The surface covered by this antibody Fv was a stretch of helix and the loop that follows it, on a toxin from Alphaproteobacteria. All the structures and outcomes I describe were computed, and none was measured.

Target sequence: MPYRLSQPARRDLDEIYIRGAELFGIAQADEYSAGMAQTLTFLASYPRAARERTEIVPPVRAHRYKAHVVIYRLAEDGILILRVRHGHEDWTSNPV

Starting design: VH: QVQLQESGPGLVKPSETLSLTCTVSGFSVSYQLWHWVRQAPGKGLEWLGVIRVDGTTYYNTPFTSRLTISVDTSKNQFSLKLSSVTAADTAVYYCARGDESPMAHWGQGTLVTVSS VL: EIVLTQSPDFQSVTPKEKVTITCRASQSVGKYLHWYQQKPDQSPKLLIKHASTLLSGIPSRFSGSGSGTDFTLTINSLEAEDAATYYCQQTFGLPVTFGQGTKLEIK

The predicted pose of the binder on its target:
Amino acid sequence: MPYRLSQPARRDLDEIYIRGAELFGIAQADEYSAGMAQTLTFLASYPRAARERTEIVPPVRAHRYKAHVVIYRLAEDGILILRVRHGHEDWTSNPV
Amino acid sequence: QVQLQESGPGLVKPSETLSLTCTVSGFSVSYQLWHWVRQAPGKGLEWLGVIRVDGTTYYNTPFTSRLTISVDTSKNQFSLKLSSVTAADTAVYYCARGDESPMAHWGQGTLVTVSS
Amino acid sequence: EIVLTQSPDFQSVTPKEKVTITCRASQSVGKYLHWYQQKPDQSPKLLIKHASTLLSGIPSRFSGSGSGTDFTLTINSLEAEDAATYYCQQTFGLPVTFGQGTKLEIK
Repeated sequence: MPYRLSQPARRDLDEIYIRGAELFGIAQADEYSAGMAQTLTFLASYPRAARERTEIVPPVRAHRYKAHVVIYRLAEDGILILRVRHGHEDWTSNPV
Repeated sequence: QVQLQESGPGLVKPSETLSLTCTVSGFSVSYQLWHWVRQAPGKGLEWLGVIRVDGTTYYNTPFTSRLTISVDTSKNQFSLKLSSVTAADTAVYYCARGDESPMAHWGQGTLVTVSS
Repeated sequence: EIVLTQSPDFQSVTPKEKVTITCRASQSVGKYLHWYQQKPDQSPKLLIKHASTLLSGIPSRFSGSGSGTDFTLTINSLEAEDAATYYCQQTFGLPVTFGQGTKLEIK
């Protein structure tokens, strides 16, 4: 598989789905989750699609998907998804 | 089963806009990535850009000011507009579907000639 | 921009011989290197994805190897129908880029 999820990232995605289902219903949560999966696949297919943010410690790559920011790094055979944070969070101060 | 077909005018005047449409059958444009690639006569392949169904686009650097790629999910199509064309834009234009980055499905190509 | 340089530009080859085409990337692309075959007046055809994965329906005489910056397409026991132009492509970085092509002819 072209991307791997860290344990925190997997928990982030689970939490996003559960909260979305509670707020907007299962159909909306399913659609959002499918679009997120397509976004993760896109980043794995083009690992440098997002620039490396060297001003952040540790340096990471970040890509926005709707209300969230996918935080990842390059790996030997793809990418590692580190976190999926809400866009309104101050994730740049503590990205992982 | 997946088929891509380019369509549009084969002749475009200099300074005008080249406009092409790729019609997709056997697969929904709502999934995967959709590319445009061109090949000038006797030359190699040149990647122009890619679009995701959410409207996110990435264009090759020389084309960022002239190129627009768009998708129409209701017609299962995606399109190319290249403005201010010159003779250097004469080429066979291909649409293609990206499957986990490489392009496994290509249209047959359409020649567009830019001439007065 | 990641530049891909193929070698050789052109090769005339006798049937049944082994052919090696190389592709060198200006910076590491990991395994995000793909190979295409294009016959005259046809669309490119994907042969190998991610350096070494042969597509379904492609003859086993085709193989790919490499990682990082140096990649090789090998055709074991060349057939007459293999006369074509071969392109490498990287998708590790944007923009996506192709090599300049290697034209193979049958002697």

Numbering is sequential along each chain. Antibody residues carry VH or VL, and all others are the toxin's. Initially, VH Leu33, VH Arg52 and VH Tyr58 met Phe42 on the helix. In the loop, Tyr46 hydrogen-bonded to VH His35, while VL Tyr32 and VL Phe92 lay against Pro47.

## Mutant 1

VH Val53Pro versus the starting design: predicted binding was stronger. The valine had only grazed Gln38, and proline made no lasting contact, so contacts didn't explain the gain. Perhaps proline stiffened CDR-H2. This mutant became the current lead.

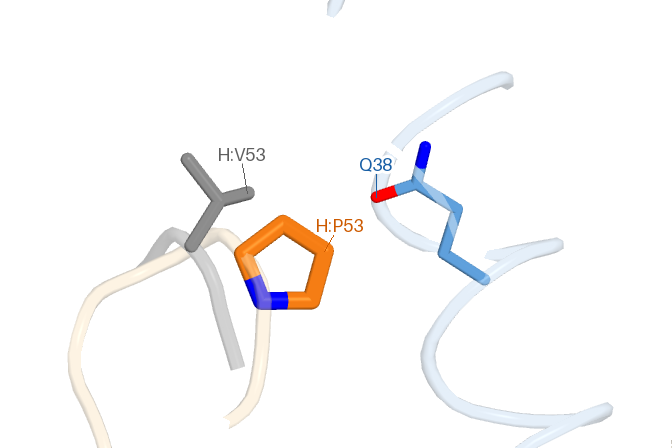
VH Val53Pro near Gln38, with the old side chain gray, the new one orange and the target blue. Dashes in these pictures mark polar contacts in a single prediction; the text goes by what most predictions agree on, which may be fewer bonds.

## Mutant 2

Consider VH Ser101Thr + VL Thr91Pro, which greatly worsened predicted binding. Both original residues had touched Tyr46, and the serine also met Ser45. The mutant couldn't be placed reliably. Proline may have distorted CDR-L3, or threonine's extra methyl may have crowded the toxin.

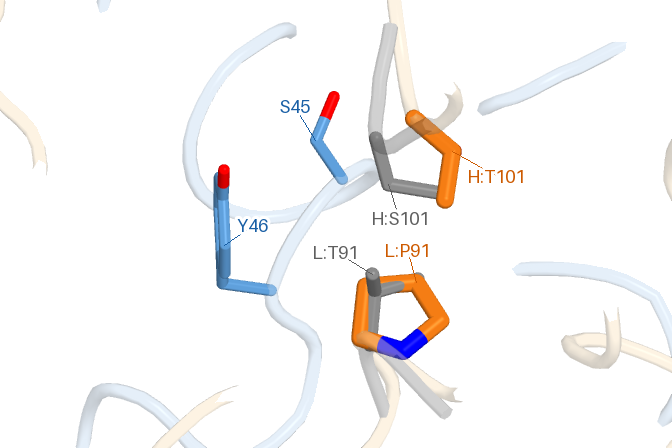
VL Thr91Pro + VH Ser101Thr beside Ser45 and Tyr46.

## Mutant 3

Modelled binding after VL Gly30Gln + VL Tyr32Gly: sharply reduced, with no trustworthy pose. VL Gly30 had scarcely reached Glu76, whereas VL Tyr32 had covered Met1, Ala44, Ser45, Pro47 and Gly78 and hydrogen-bonded to the Ala44 backbone. Losing that ring seemed the likelier cause.

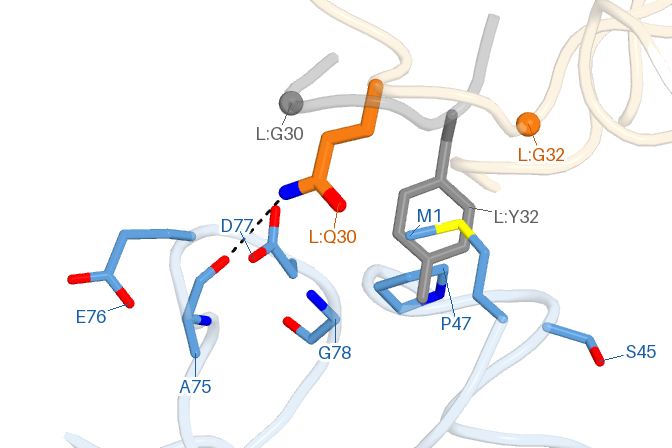
VL Tyr32Gly + VL Gly30Gln with Met1, Ser45, Pro47 and Glu76.

## Mutant 4

For VH Tyr58Thr + VL Thr91Gln, predicted affinity declined steeply. The tyrosine had rested on Phe42 and the threonine on Tyr46. The new arrangement was uncertain, but the changes may have uncovered one toxin ring and crowded the other.

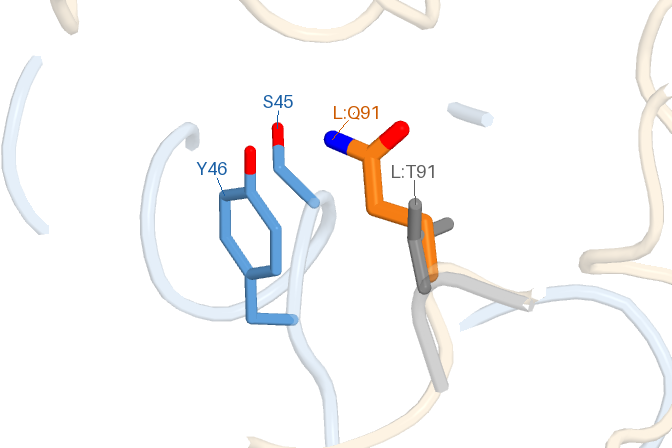
VL Thr91Gln laid onto the earlier design's pose, beside Ser45 and Tyr46.

## Mutant 5

VH Arg52Thr + VL Gly93Leu versus the current lead: far weaker in prediction, and without a dependable structure. The arginine had hydrogen-bonded to Thr39 and leaned on Phe42, while the glycine had brushed Arg48. Threonine may have been too short, or leucine awkward in CDR-L3.

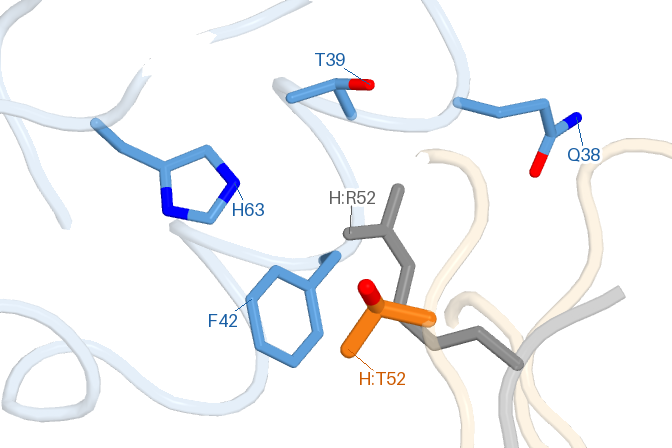
VH Arg52Thr with Gln38, Thr39, Phe42 and His63.

## Mutant 6

Take VL Gln27Arg + VL Tyr32Leu, which badly worsened computed binding. No convincing pose emerged. The glutamine had hydrogen-bonded to Arg48, so arginine could have brought like charges together. Leucine, meanwhile, lacked the flat ring that had covered Pro47 and its neighbors.

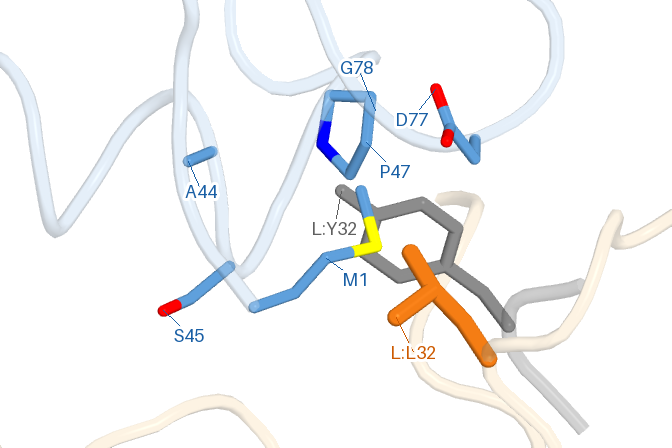
VL Tyr32Leu with Met1, Ala44, Ser45 and Pro47.

## Mutant 7

Predicted binding after VL Tyr32Gln: greatly reduced. The complex was again uncertain, but this time a single change was responsible. Glutamine can form hydrogen bonds, so I inferred that the patch around Met1, Ser45 and Pro47 needed tyrosine's broad ring.

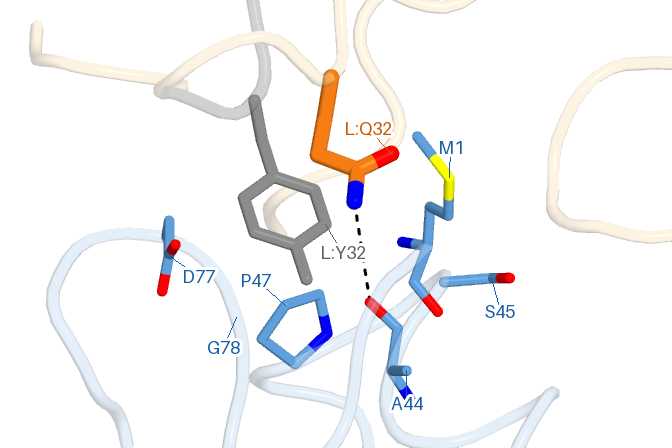
VL Tyr32Gln with Met1, Ala44, Ser45 and Pro47.

## Mutant 8

For VH Arg52Tyr + VL Phe92Asp, expected affinity fell heavily, leaving no reliable pose. The phenylalanine had lain against Pro47, Arg48 and Leu74, a largely nonpolar surface that probably suited aspartate poorly. Tyrosine might also have fitted badly where arginine had met Thr39 and Phe42.

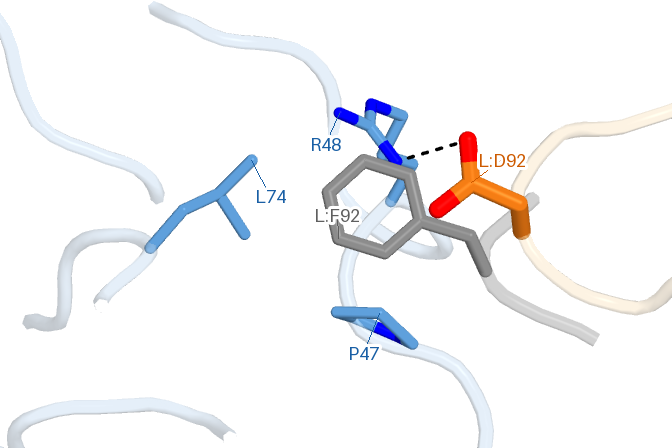
VL Phe92Asp with Pro47, Arg48 and Leu74.

## Mutant 9

VH Arg52Leu + VH Gly98Asp versus the current lead: much stronger predicted binding, and both changes were carried forward. Leucine gave up the Thr39 hydrogen bond but stayed on Phe42. Where glycine had made no stable contact, aspartate now touched Tyr46 and hydrogen-bonded to it.

Elsewhere, VH Tyr31 gained Glu31 and Ala34, while VH Leu33 lost Tyr46 and VH Ser101 lost Ser45 and Tyr46. A nonpolar partner for Phe42 and an acceptor for the Tyr46 hydroxyl both made chemical sense, but I couldn't divide the credit.

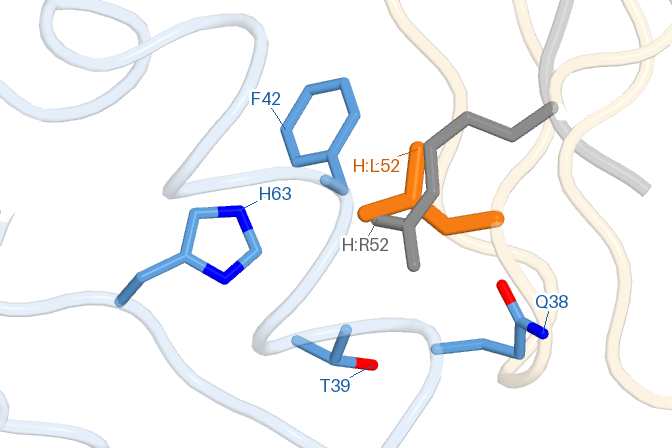
VH Arg52Leu with Gln38, Thr39, Phe42 and His63.

## Mutant 10

Now consider VH Leu52Ile + VL Tyr32Leu, which made modelled binding far worse. The positions still touched Phe42 and Pro47, respectively, but among other shifts VH Pro53 lost Gly35 and VH Asp54 lost Lys66. Given mutant 7, I suspected the missing ring, although isoleucine's branching could have displaced CDR-H2.

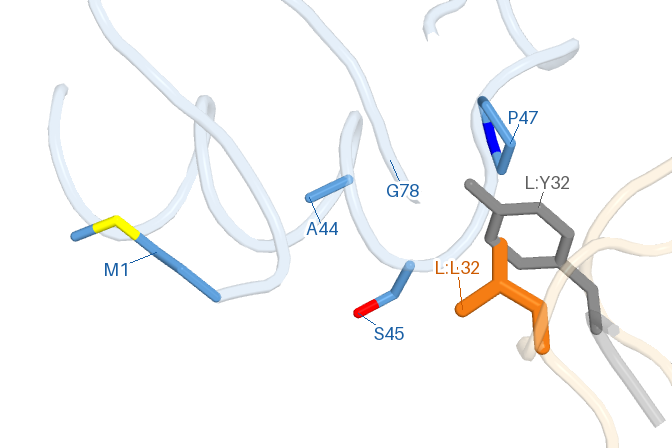
VL Tyr32Leu with Met1, Ser45, Pro47 and Gly78.

## Mutant 11

Predicted binding after VH Leu33Val + VL Gly93Asp: improved, making this the current lead. The smaller valine stayed on Phe42, and VH Val50 joined it there. Aspartate settled against Arg48, which glycine had only skimmed. Either closer packing or charge attraction could have helped.

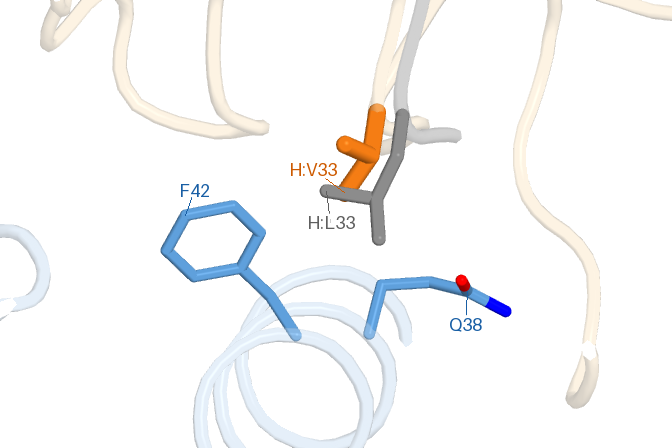
VH Leu33Val beside Gln38 and Phe42.

## Mutant 12

For VH Tyr31Gly + VL Phe92Tyr, computed affinity held steady. Glycine surrendered the Glu31 hydrogen bond and the packing against Glu31 and Gly35, suggesting these mattered little. The new VL tyrosine preserved the contacts with Pro47, Arg48 and Leu74. The lead stayed.

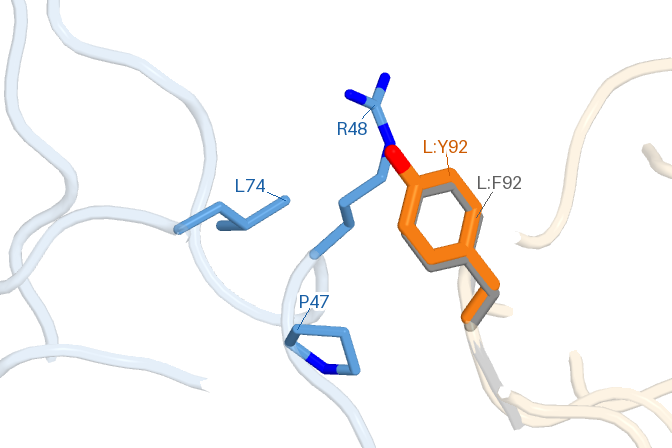
VL Phe92Tyr with Pro47, Arg48 and Leu74.

## Mutant 13

VL Tyr32Phe + VL His50Trp versus the current lead: about equivalent in prediction, and not adopted. Phenylalanine still covered Met1, Ser45 and Pro47, so the hydroxyl appeared dispensable. Tryptophan remained on Met1, trading a hydrogen bond to its backbone for contact with Ser45.

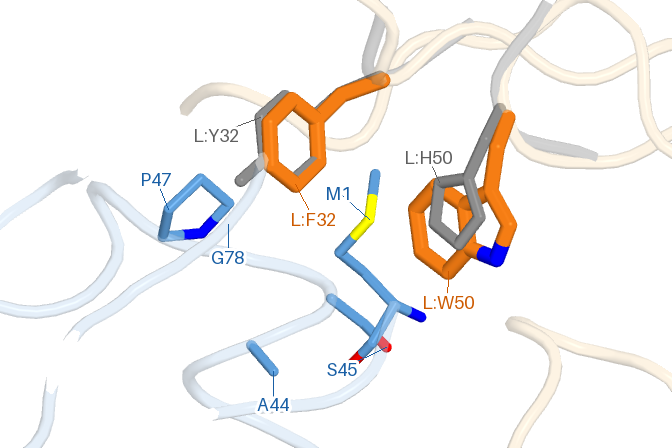
VL Tyr32Phe + VL His50Trp with Met1, Ser45 and Pro47.

## Mutant 14

Take VH Asp54Trp + VH Glu100Trp, which worsened predicted binding. VH Trp54 still met Tyr65 and Lys66 but lacked aspartate's hydrogen bond to the Lys66 backbone. VH Trp100 reached Pro2, whereas glutamate had hardly touched Thr41 and Ser45. Added bulk apparently didn't repay the lost bond or charges.

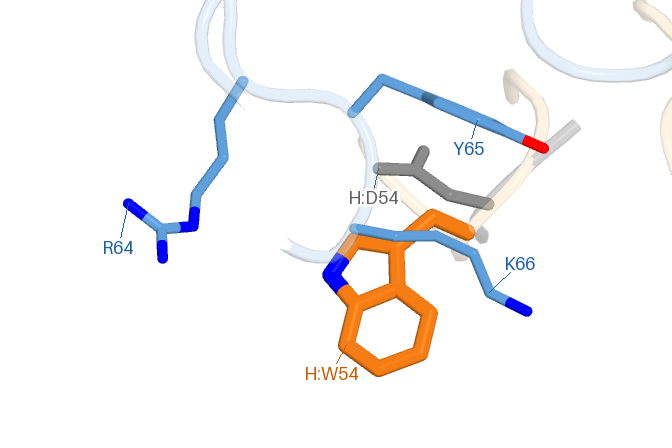
VH Asp54Trp with Arg64, Tyr65 and Lys66.

## Mutant 15

Modelled binding after VH Tyr31Gly + VH Pro102Ala: greatly reduced. Glycine again lost Glu31 and Gly35, a loss tolerated in mutant 12, so suspicion fell on the alanine. Both it and proline only grazed the toxin, so contacts explained little. Proline may have held CDR-H3 in shape.

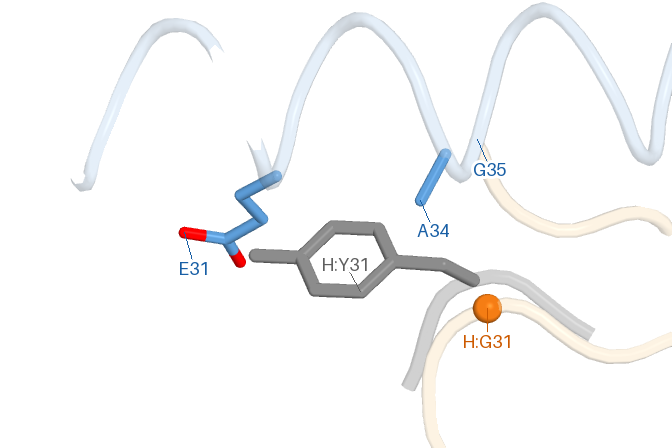
VH Tyr31Gly with Glu31, Ala34 and Gly35.

## Mutant 16

For VH Val50Leu + VL Asp93Trp, predicted affinity declined. The respective contacts with Phe42 and Arg48 survived, but the antibody lost its hold on Gly35 and its bond to the Lys66 backbone. Leucine may have nudged CDR-H2, and tryptophan removed a negative charge beside Arg48.

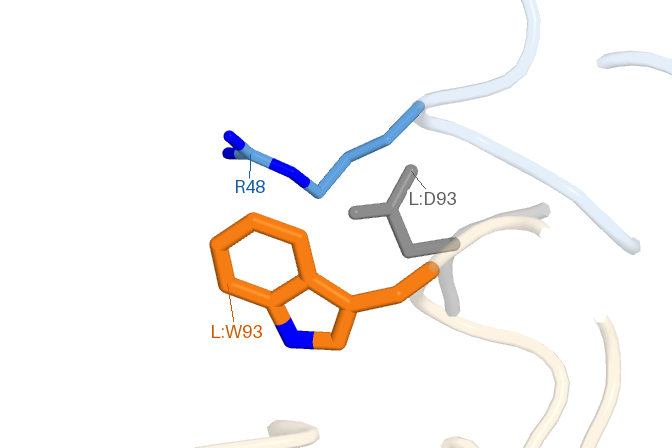
VL Asp93Trp beside Arg48.

## Mutant 17

VH Tyr31Gly + VH Tyr58Phe versus the current lead: predicted to be about equal, so neither was kept. Glycine again gave up Glu31. Phenylalanine lost the His63 hydrogen bond but still touched Phe42 and His63, and added Ala49. Neither tyrosine's hydrogen bond looked essential.

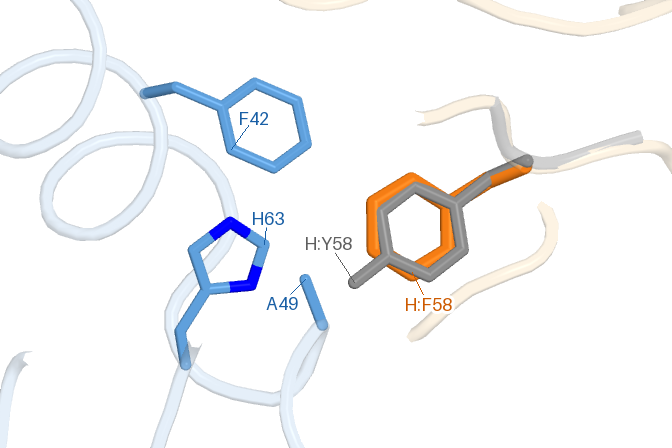
VH Tyr58Phe with Phe42, Ala49 and His63.

## Mutant 18

Consider VH Tyr58His + VL His50Phe, which left computed binding about the same and the lead in place. Histidine lost Phe42 and His63 and only brushed Ala49. Phenylalanine lay against Met1 and Ser45 without the bond to Met1. Either both positions were tolerant or the effects cancelled.

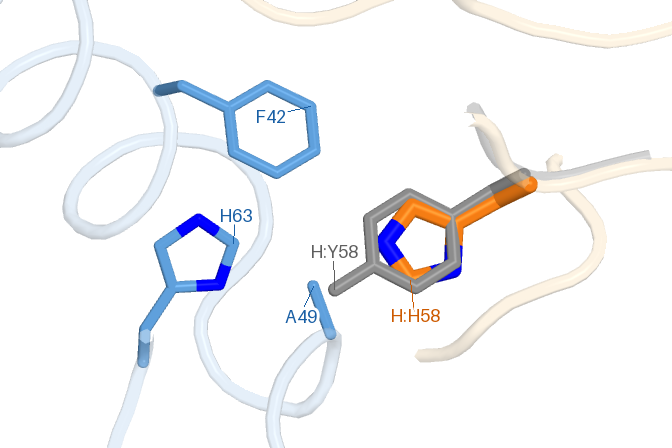
VH Tyr58His with Phe42, Ala49 and His63.

## What the predictions favored

The best design overall was mutant 11, predicted to bind far better than the start. It carried VH Leu33Val + VH Arg52Leu + VH Val53Pro + VH Gly98Asp + VL Gly93Asp.

Final design: VH: QVQLQESGPGLVKPSETLSLTCTVSGFSVSYQVWHWVRQAPGKGLEWLGVILPDGTTYYNTPFTSRLTISVDTSKNQFSLKLSSVTAADTAVYYCARDDESPMAHWGQGTLVTVSS VL: EIVLTQSPDFQSVTPKEKVTITCRASQSVGKYLHWYQQKPDQSPKLLIKHASTLLSGIPSRFSGSGSGTDFTLTINSLEAEDAATYYCQQTFDLPVTFGQGTKLEIK

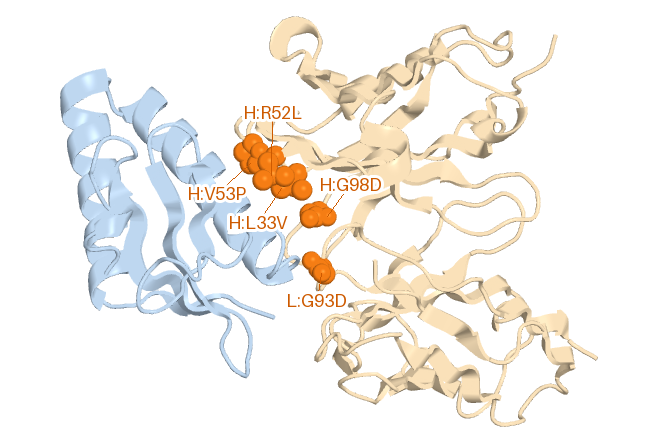
The whole final complex, with the toxin pale blue, the antibody pale orange and the changed side chains as orange spheres.

So what did this toxin want? The predictions favored nonpolar packing around Phe42, from VH Val33, VH Val50 and VH Leu52, with VH Pro53 alongside. For Tyr46, they favored hydrogen-bonding partners, VH His35 and VH Asp98, with compact VL Thr91 and VL Val96 nearby. Around Pro47 they favored aromatic rings at VL 32 and VL 92, where phenylalanine or tyrosine served. Aspartates at VL 93 and VH 54 appeared to suit Arg48 and Lys66, while VH 31, VL 50 and, within limits, VH 58 allowed variation.

The clearest thing to avoid was losing the ring at VL 32. On the evidence of paired changes only, the predictions also disfavored aspartate at VL 92, proline or glutamine at VL 91, replacing VH Pro102, and swapping the antibody's acidic residues at the interface for tryptophan.